# Side-chain substitutions in a minibinder against an AraC/XylS-type protein

The target was an HTH araC/xylS-type domain-containing protein from Bacillota, with this sequence: MTDMTGKSDGFRDEKYMIIPTESFEEYMEHPLIRAAYLTDVGFFPKAREHYREREEGADQYILIYCTEGKGIIEVEDQIYTLGKSDAFCIPRNVRHKYYADEKDPWSILWVHFKGENTNYFPLEERKIVHINSRHSDNRMMVLFNLLFRVLERNYTIGNFIYISQVLSLILSEIYFREKVDESSVQDRHVTMVIRYMYQHLHEKLTLEEISEEVQLSKSYLNAVFKAQTGKSPVEFFIHLKMQEACKLLKSTDYYIYEVSSELGYADQYYFSRIFKKVVGVSPKDYKNGDYFYSG

The starting design was an 88-residue minibinder: GLEERIARSNRQFRAAVARYNYTREAIQKTQDAMAAGATPEVRADAQELKDFMREFIDELEDFYRKGVLTPAQKATIAANIADLKSHL

Folding the sequences together gives this model.
Amino acid sequence: MTDMTGKSDGFRDEKYMIIPTESFEEYMEHPLIRAAYLTDVGFFPKAREHYREREEGADQYILIYCTEGKGIIEVEDQIYTLGKSDAFCIPRNVRHKYYADEKDPWSILWVHFKGENTNYFPLEERKIVHINSRHSDNRMMVLFNLLFRVLERNYTIGNFIYISQVLSLILSEIYFREKVDESSVQDRHVTMVIRYMYQHLHEKLTLEEISEEVQLSKSYLNAVFKAQTGKSPVEFFIHLKMQEACKLLKSTDYYIYEVSSELGYADQYYFSRIFKKVVGVSPKDYKNGDYFYSG
Amino acid sequence: GLEERIARSNRQFRAAVARYNYTREAIQKTQDAMAAGATPEVRADAQELKDFMREFIDELEDFYRKGVLTPAQKATIAANIADLKSHL
């Protein structure tokens, strides 16, 4: 029938906490607790021979975050290999097993959880999340340590609300980190170019000069800038200059010809035409009116 | 202080002369285009330049009154204003 050949717990220096149902049952009517609550949390360091199997699954989501080593998660007929900085959520009520690698056994942080707001996370995708970010790994450790520290206290309604919020942050860090962190290579390239543009607002910059400065091809820059900003690099630079022009027109007593000169426009007539095209009114009308350009 | 106002007025003067020179180029280009054929696009461009010149003249007149200018600088600004007006 069932062949349990490893250890489900009892690892050296483990942390393992179960919240008895009766401890929070009276608080389940609170919206924040009902939205997301954990029942079990733990840390299994270097879990040699770790093995767990559930033929009928569990009535909870099981999140496993691998901090070191390797392990295997099997969900029905699919096999997932986790290594350092990998997270995986086992869906509710599905047959599964998981076990540490024999030669390089995993260290894992894990939670069992439920709640009405779990539907807003992609917990059913059966997909390894490769975090691979020292900053995000550090935040995960902070969040799990908060769970352990609160669970060492009394089981008050305030503590259960706190736990619910920390659990939600752990899920957000795993599944929505990329949107908050904005740390992709392409985002960094666009940010670097925009920073360079700000340092050179008084100059005329060509795509060639930008390309040479940042050591990226012109075609790559056009593509990534269009994708990220909706504008080519040159179009974006013009808009930055017009934003600075708007600022100068409102905050100084500069003549319009001084503003155009400060922004590297030798031809003020050309500057005024571009300003009107981008901002929607002439520089004079902008200076004297209630218009505010927002980009 | 006074030194800072003079320095700023000198920067303003250099910018004003540079803008005048480019405006003269635009005037010449517009006159050449009108002579070659006054299409609706050319006439619209000519009117836009005149509107720009009126705004620029207003700024130059304000600078003439308020700037910390040498007699030679005042004479240059006054001549530039008169020339721009003659093309309105």

The site lay near the target's C-terminus, between Asp253 and Lys284. It combined the aromatic rings of Tyr255, Tyr257 and Tyr269 with acidic residues (Asp253, Glu258, Asp267) and basic ones (Arg273, Lys284). The binder met this surface with helix 1, through residues from Arg8 to Tyr22, and helix 2, through residues from Glu48 to Phe63. Throughout, residues numbered above 250 belong to the target, and those up to 88 to the binder.

All structures were predicted, and every effect on binding was computed from those models rather than measured. Each mutant carried one substitution, made in the best design so far and compared with it.

## Helix 2 and the charged parts of the site

Glu55Asp, in binder helix 2, came out ahead of the starting design in the prediction. The glutamate had rested against target Lys284 without forming a salt bridge, whereas the aspartate both touched the lysine and paired with its charge. Shortening the side chain by one methylene group probably placed the carboxylate better. Asp55 was carried forward.

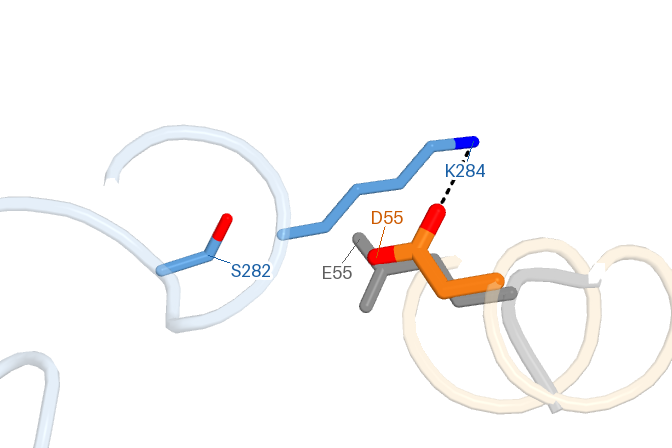
Glu55Asp beside target Ser282 and Lys284, with the old side chain in gray, the new one in orange and target residues in blue. Throughout, dashed lines are the polar contacts of just the one model drawn; a bond that most other predictions lack is treated as absent in the text.

Tyr22Leu, in helix 1, brought a predicted loss. Tyrosine had lain against target Ala266 and Asp267, but leucine reached only Asp267. Contacts also shifted elsewhere: binder Arg8 lost its salt bridge to Asp253 and Ala16 left Tyr257, while Ala26 met Tyr269 and Glu59 gained a hydrogen bond to Gln268. The broad ring may have seated the helix on this target loop better than a shorter, branched group could. Tyr22 stayed.

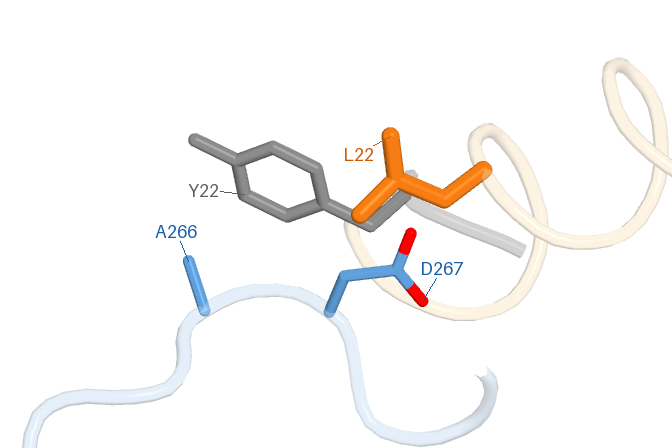
Tyr22Leu next to target Ala266 and Asp267.

With Glu48Trp, in helix 2, computed binding went down sharply. The glutamate had touched target Tyr269 and formed a salt bridge with Arg273. The mutant could not be placed reliably on the target, so the contacts of the tryptophan were unknown. Removing the arginine's charge partner and adding a bulky ring were both plausible causes.

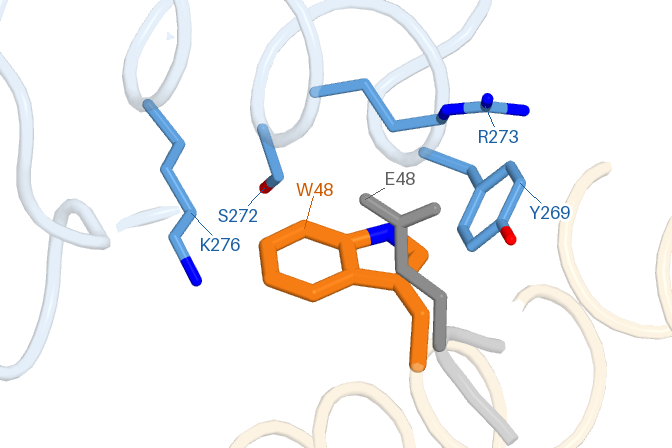
Glu48Trp with target Tyr269, Ser272, Arg273 and Lys276.

Asp55Pro came out behind in the prediction. It removed the carboxylate that paired with target Lys284, and no dependable model of the complex emerged. Proline also lacks the backbone amide hydrogen used in helical hydrogen bonding, so it may have distorted helix 2 as well. The best design so far still carried Glu55Asp alone.

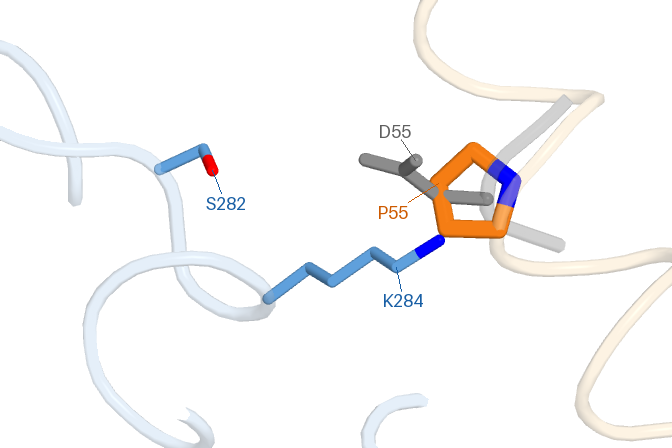
Asp55Pro near target Ser282 and Lys284.

## The target's tyrosines and their surroundings

Phe52Met, in helix 2, lowered computed binding. The phenylalanine had spanned target Gln268, Tyr269 and Ser272. Methionine kept Tyr269 and Ser272 but lost Gln268, and on the neighboring helix binder Arg19 no longer packed against Ser261 or Ala266. The cost may therefore have arisen partly away from the substituted residue.

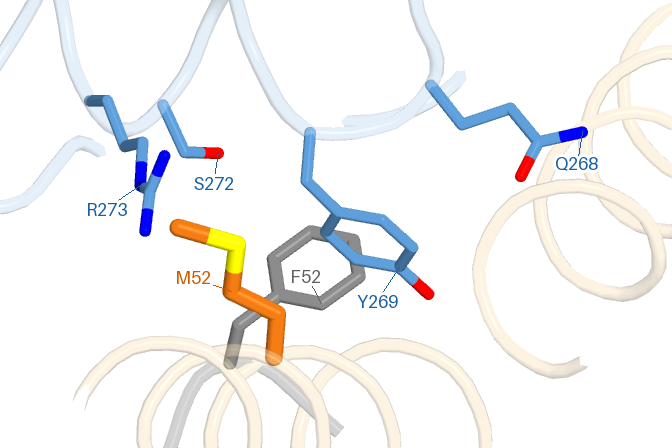
Phe52Met facing target Gln268, Tyr269, Ser272 and Arg273.

A large predicted loss followed from Ala15Tyr, in helix 1. The alanine's methyl group had sat against target Tyr257, and with tyrosine in its place the binder's position became uncertain. A long, rigid aromatic side chain probably could not fit between helix 1 and the target helix bearing Tyr257. The substitution was not kept.

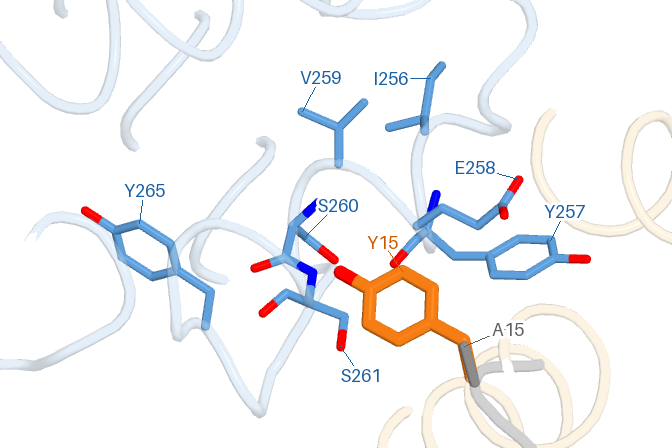
Ala15Tyr laid onto the earlier design's pose, with target Ile256 through Ser261 and Tyr265.

The Tyr22Arg mutant came out far behind in the prediction. Tyrosine had covered target Ala266 and Asp267, and although arginine could in principle pair with that aspartate, the modelling gave no trustworthy arrangement of the two chains. Together with the leucine result, this suggested that the loop favored a flat ring over either an aliphatic group or a flexible, oppositely charged one.

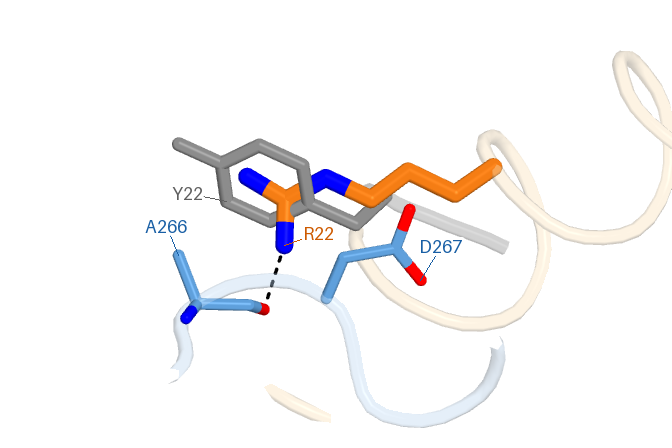
Tyr22Arg alongside target Ala266 and Asp267.

Asp55Trp sent computed binding steeply down. Tryptophan could not replace the aspartate's salt bridge to target Lys284, and the complex was too uncertain to show what it did instead. Both acidic residues at position 55 had now fared better than either uncharged one, which pointed to charge pairing, although the bulk of the indole may also have mattered.

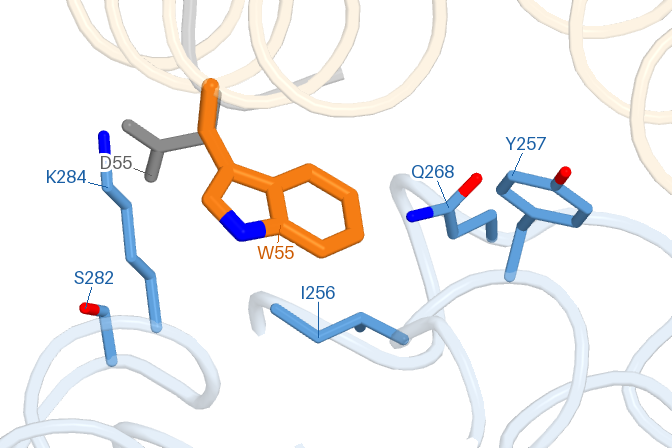
Asp55Trp superimposed on the earlier design's pose, among target Ile256, Tyr257, Gln268, Ser282 and Lys284.

Phe52Thr left computed binding essentially unchanged. Threonine touched only target Tyr269, giving up the phenylalanine's contacts with Gln268 and Ser272. An aromatic ring was thus apparently dispensable here, and the local contacts did not explain why threonine was tolerated when methionine, which retained more of them, was not. The best design so far kept Phe52.

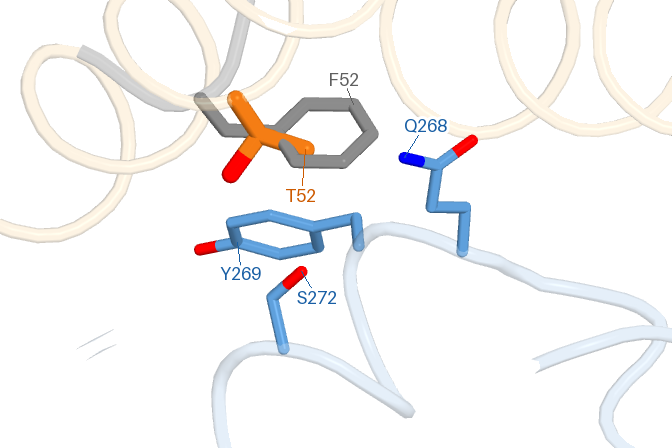
Phe52Thr with target Gln268, Tyr269 and Ser272.

Ala16Val, in helix 1, produced a large predicted loss. The alanine had lain directly against target Tyr257, and the valine mutant yielded no reliable bound structure. Valine adds little volume, but it branches close to the backbone and favors helices less than alanine does. The likeliest reading was that helix 1 approached the tyrosine too closely here to admit a branch.

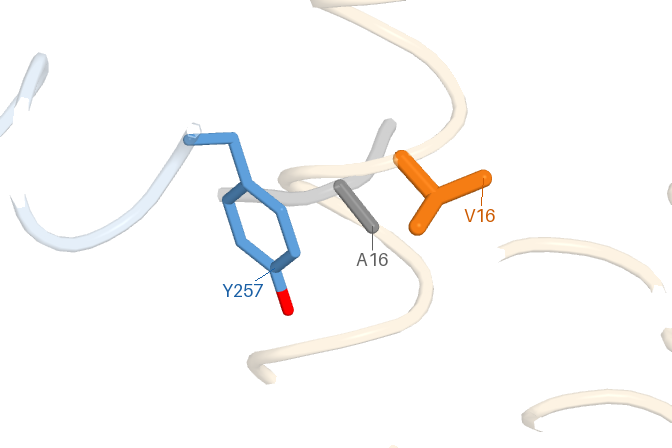
Ala16Val beside target Tyr257.

Phe52Asp fell behind the best design so far in the prediction. Like threonine, aspartate retained only the contact with target Tyr269. This time, however, binder Arg19 also lost its packing against Ser261 and its hydrogen bonds to Ser260 and the Tyr265 backbone. Both unfavorable substitutions at position 52 had disturbed Arg19, while the neutral one had not, hinting that this position influenced how helix 1 sat. Partly burying a charge may have added to the cost.

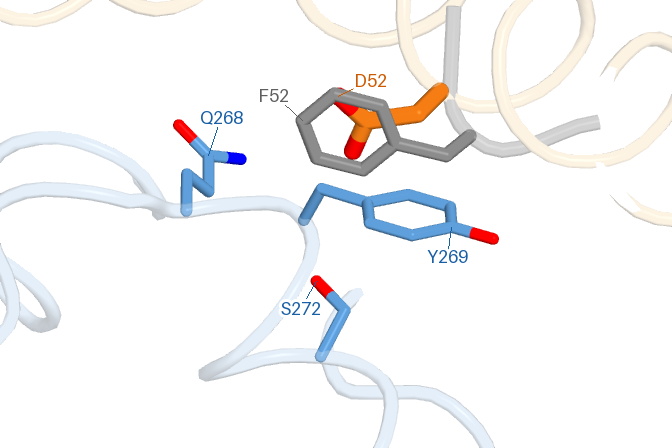
Phe52Asp opposite target Gln268, Tyr269 and Ser272.

Computed binding dropped a long way with Asp62Trp, further along helix 2. The aspartate had both touched target Tyr255 and hydrogen-bonded to it. No contacts could be assigned with confidence in the mutant, but any stacking between the rings apparently could not make up for losing a compact hydrogen-bond acceptor. Asp62 was retained.

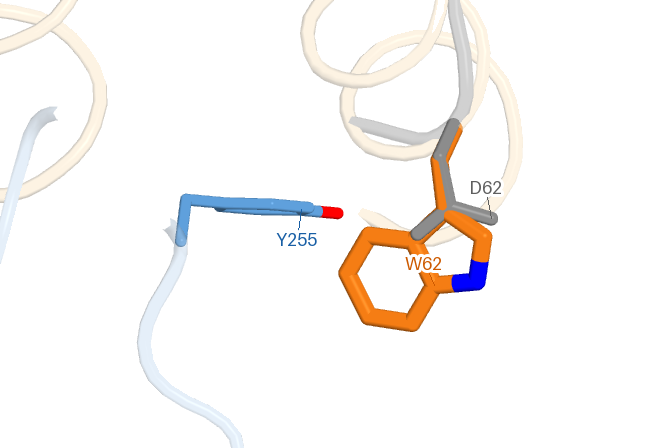
Asp62Trp placed on the earlier design's pose, next to target Tyr255.

## The surface around target Tyr257 and Gln268

Ala15Leu, in helix 1, gave a large predicted gain. Where alanine had reached only target Tyr257, leucine extended across Tyr257, Glu258 and Ser261. Binder Arg8 lost its contact with Tyr254 and its salt bridge to Glu258, but the added packing seemed to outweigh this. Set beside the tyrosine mutant, the result suggested a space that alanine underfilled and a rigid ring could not enter. Leu15 joined Asp55 in the best design so far.

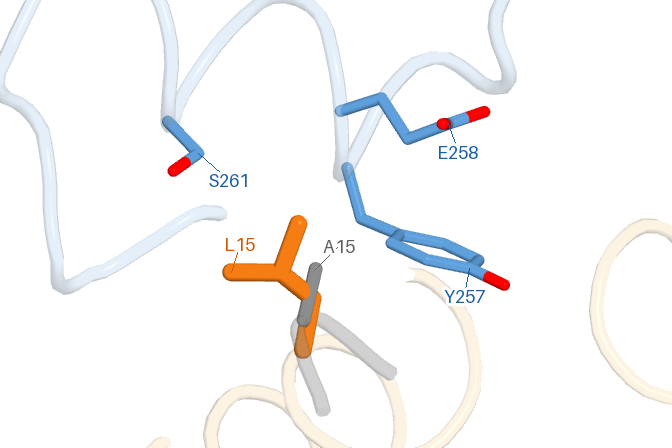
Ala15Leu with target Tyr257, Glu258 and Ser261.

With Arg19Asn, one helical turn further on, computed binding went up. Arginine had packed against target Tyr257, Ala266 and Gln268, with hydrogen bonds to Ser260 and the backbone of Tyr265 and Ala266. Asparagine simply hydrogen-bonded to the backbone of Gln268. Elsewhere, binder Arg8 recovered its salt bridge to Glu258, Glu59 gained a hydrogen bond to Gln268, and Phe52 drew away from Ser272.

A long, charged side chain is costly to immobilize and strip of water, so arginine's extensive contacts may have been worth less than they appeared. The shorter amide may also have let its neighbors settle more favorably. Asn19 was carried forward with Leu15 and Asp55.

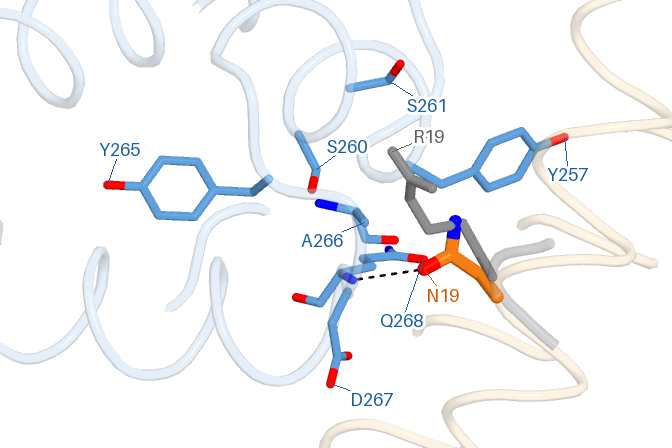
Arg19Asn among target Tyr257, Ser260, Ser261 and Tyr265 through Gln268.

Glu59Leu, in helix 2, came out behind in the prediction. Leucine preserved the glutamate's packing against target Tyr255, Ile256 and Tyr257, but could not form its hydrogen bonds to Gln268 and the Ile256 backbone. A new backbone hydrogen bond between binder Gln12 and Tyr257 did not make up the difference. Despite its aromatic and aliphatic neighbors, this position appeared to need a polar tip, and Glu59 stayed.

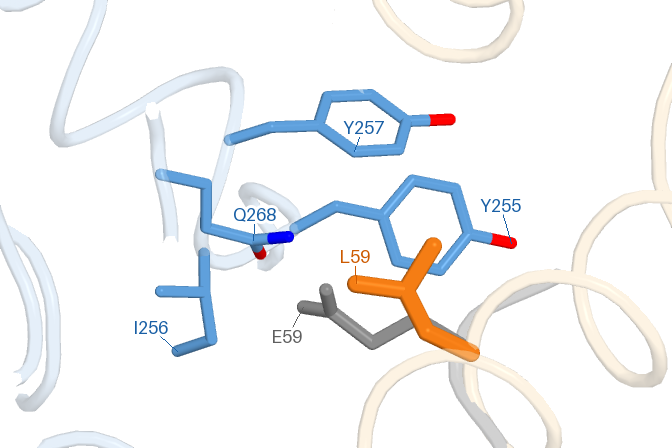
Glu59Leu beside target Tyr255, Ile256, Tyr257 and Gln268.

The Leu15Met mutant was about level with the best design so far in the prediction. Methionine covered target Tyr257, Glu258 and Ser261 just as leucine had, and binder Phe52 regained its contact with Ser272. Position 15 therefore seemed to depend more on a medium-sized, adaptable hydrophobic group than on the exact shape of leucine. Leu15 was kept.

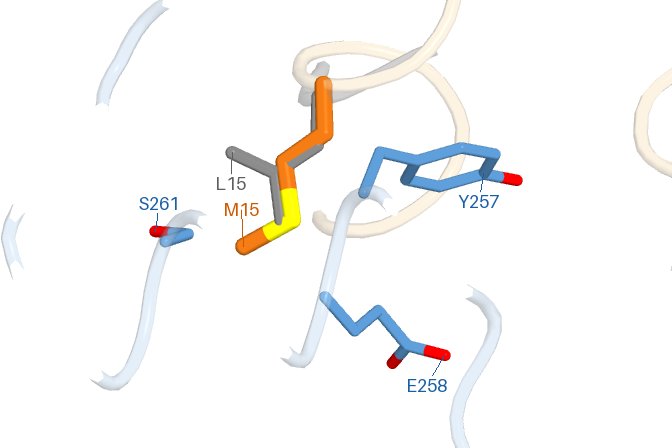
Leu15Met facing target Tyr257, Glu258 and Ser261.

## The interface as a whole

The best design overall combined Ala15Leu, Arg19Asn and Glu55Asp. It came out far ahead of the starting design in the prediction, and its interface was modelled with confidence.

Its sequence was: GLEERIARSNRQFRLAVANYNYTREAIQKTQDAMAAGATPEVRADAQELKDFMRDFIDELEDFYRKGVLTPAQKATIAANIADLKSHL

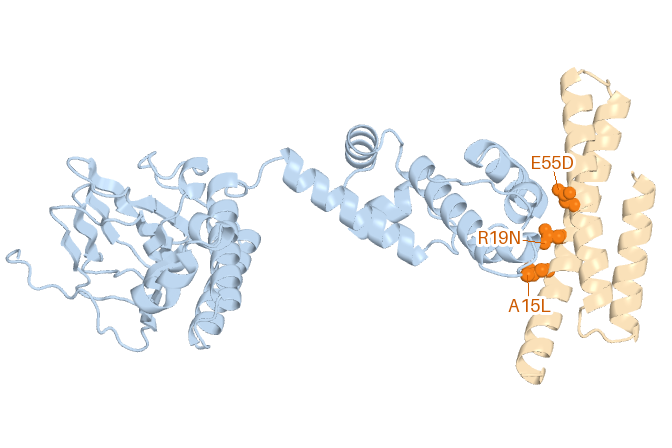
The whole final complex, with the target in pale blue, the binder in pale orange and the side chains that differ from the start as orange spheres.

On helix 1, the predictions favored side chains closely matched to the space around target Tyr257: leucine or methionine at binder position 15, but a small alanine at 16. They preferred a short, hydrogen-bonding asparagine to arginine at 19, and tyrosine at 22 against the loop formed by Ala266 and Asp267.

On helix 2, they favored acidic residues with specific partners: Glu48 for target Arg273, Asp55 for Lys284, Glu59 for Gln268 and the Ile256 backbone, and Asp62 for Tyr255. Position 52, against Tyr269, accepted phenylalanine or threonine. Binder Arg8, Gln12, Ala26, Leu49, Phe56, Asp58 and Phe63 also lay in the modelled interface, but their preferences were not tested.

The predictions argued most strongly against tryptophan in place of the acids at 48, 55 and 62, tyrosine at 15, valine at 16 and arginine at 22. They also disfavored leucine at 22 or 59, proline at 55, and methionine or aspartate at 52. Added bulk raised computed binding only at position 15, and only with a non-aromatic side chain, while the other gains came from shorter polar residues.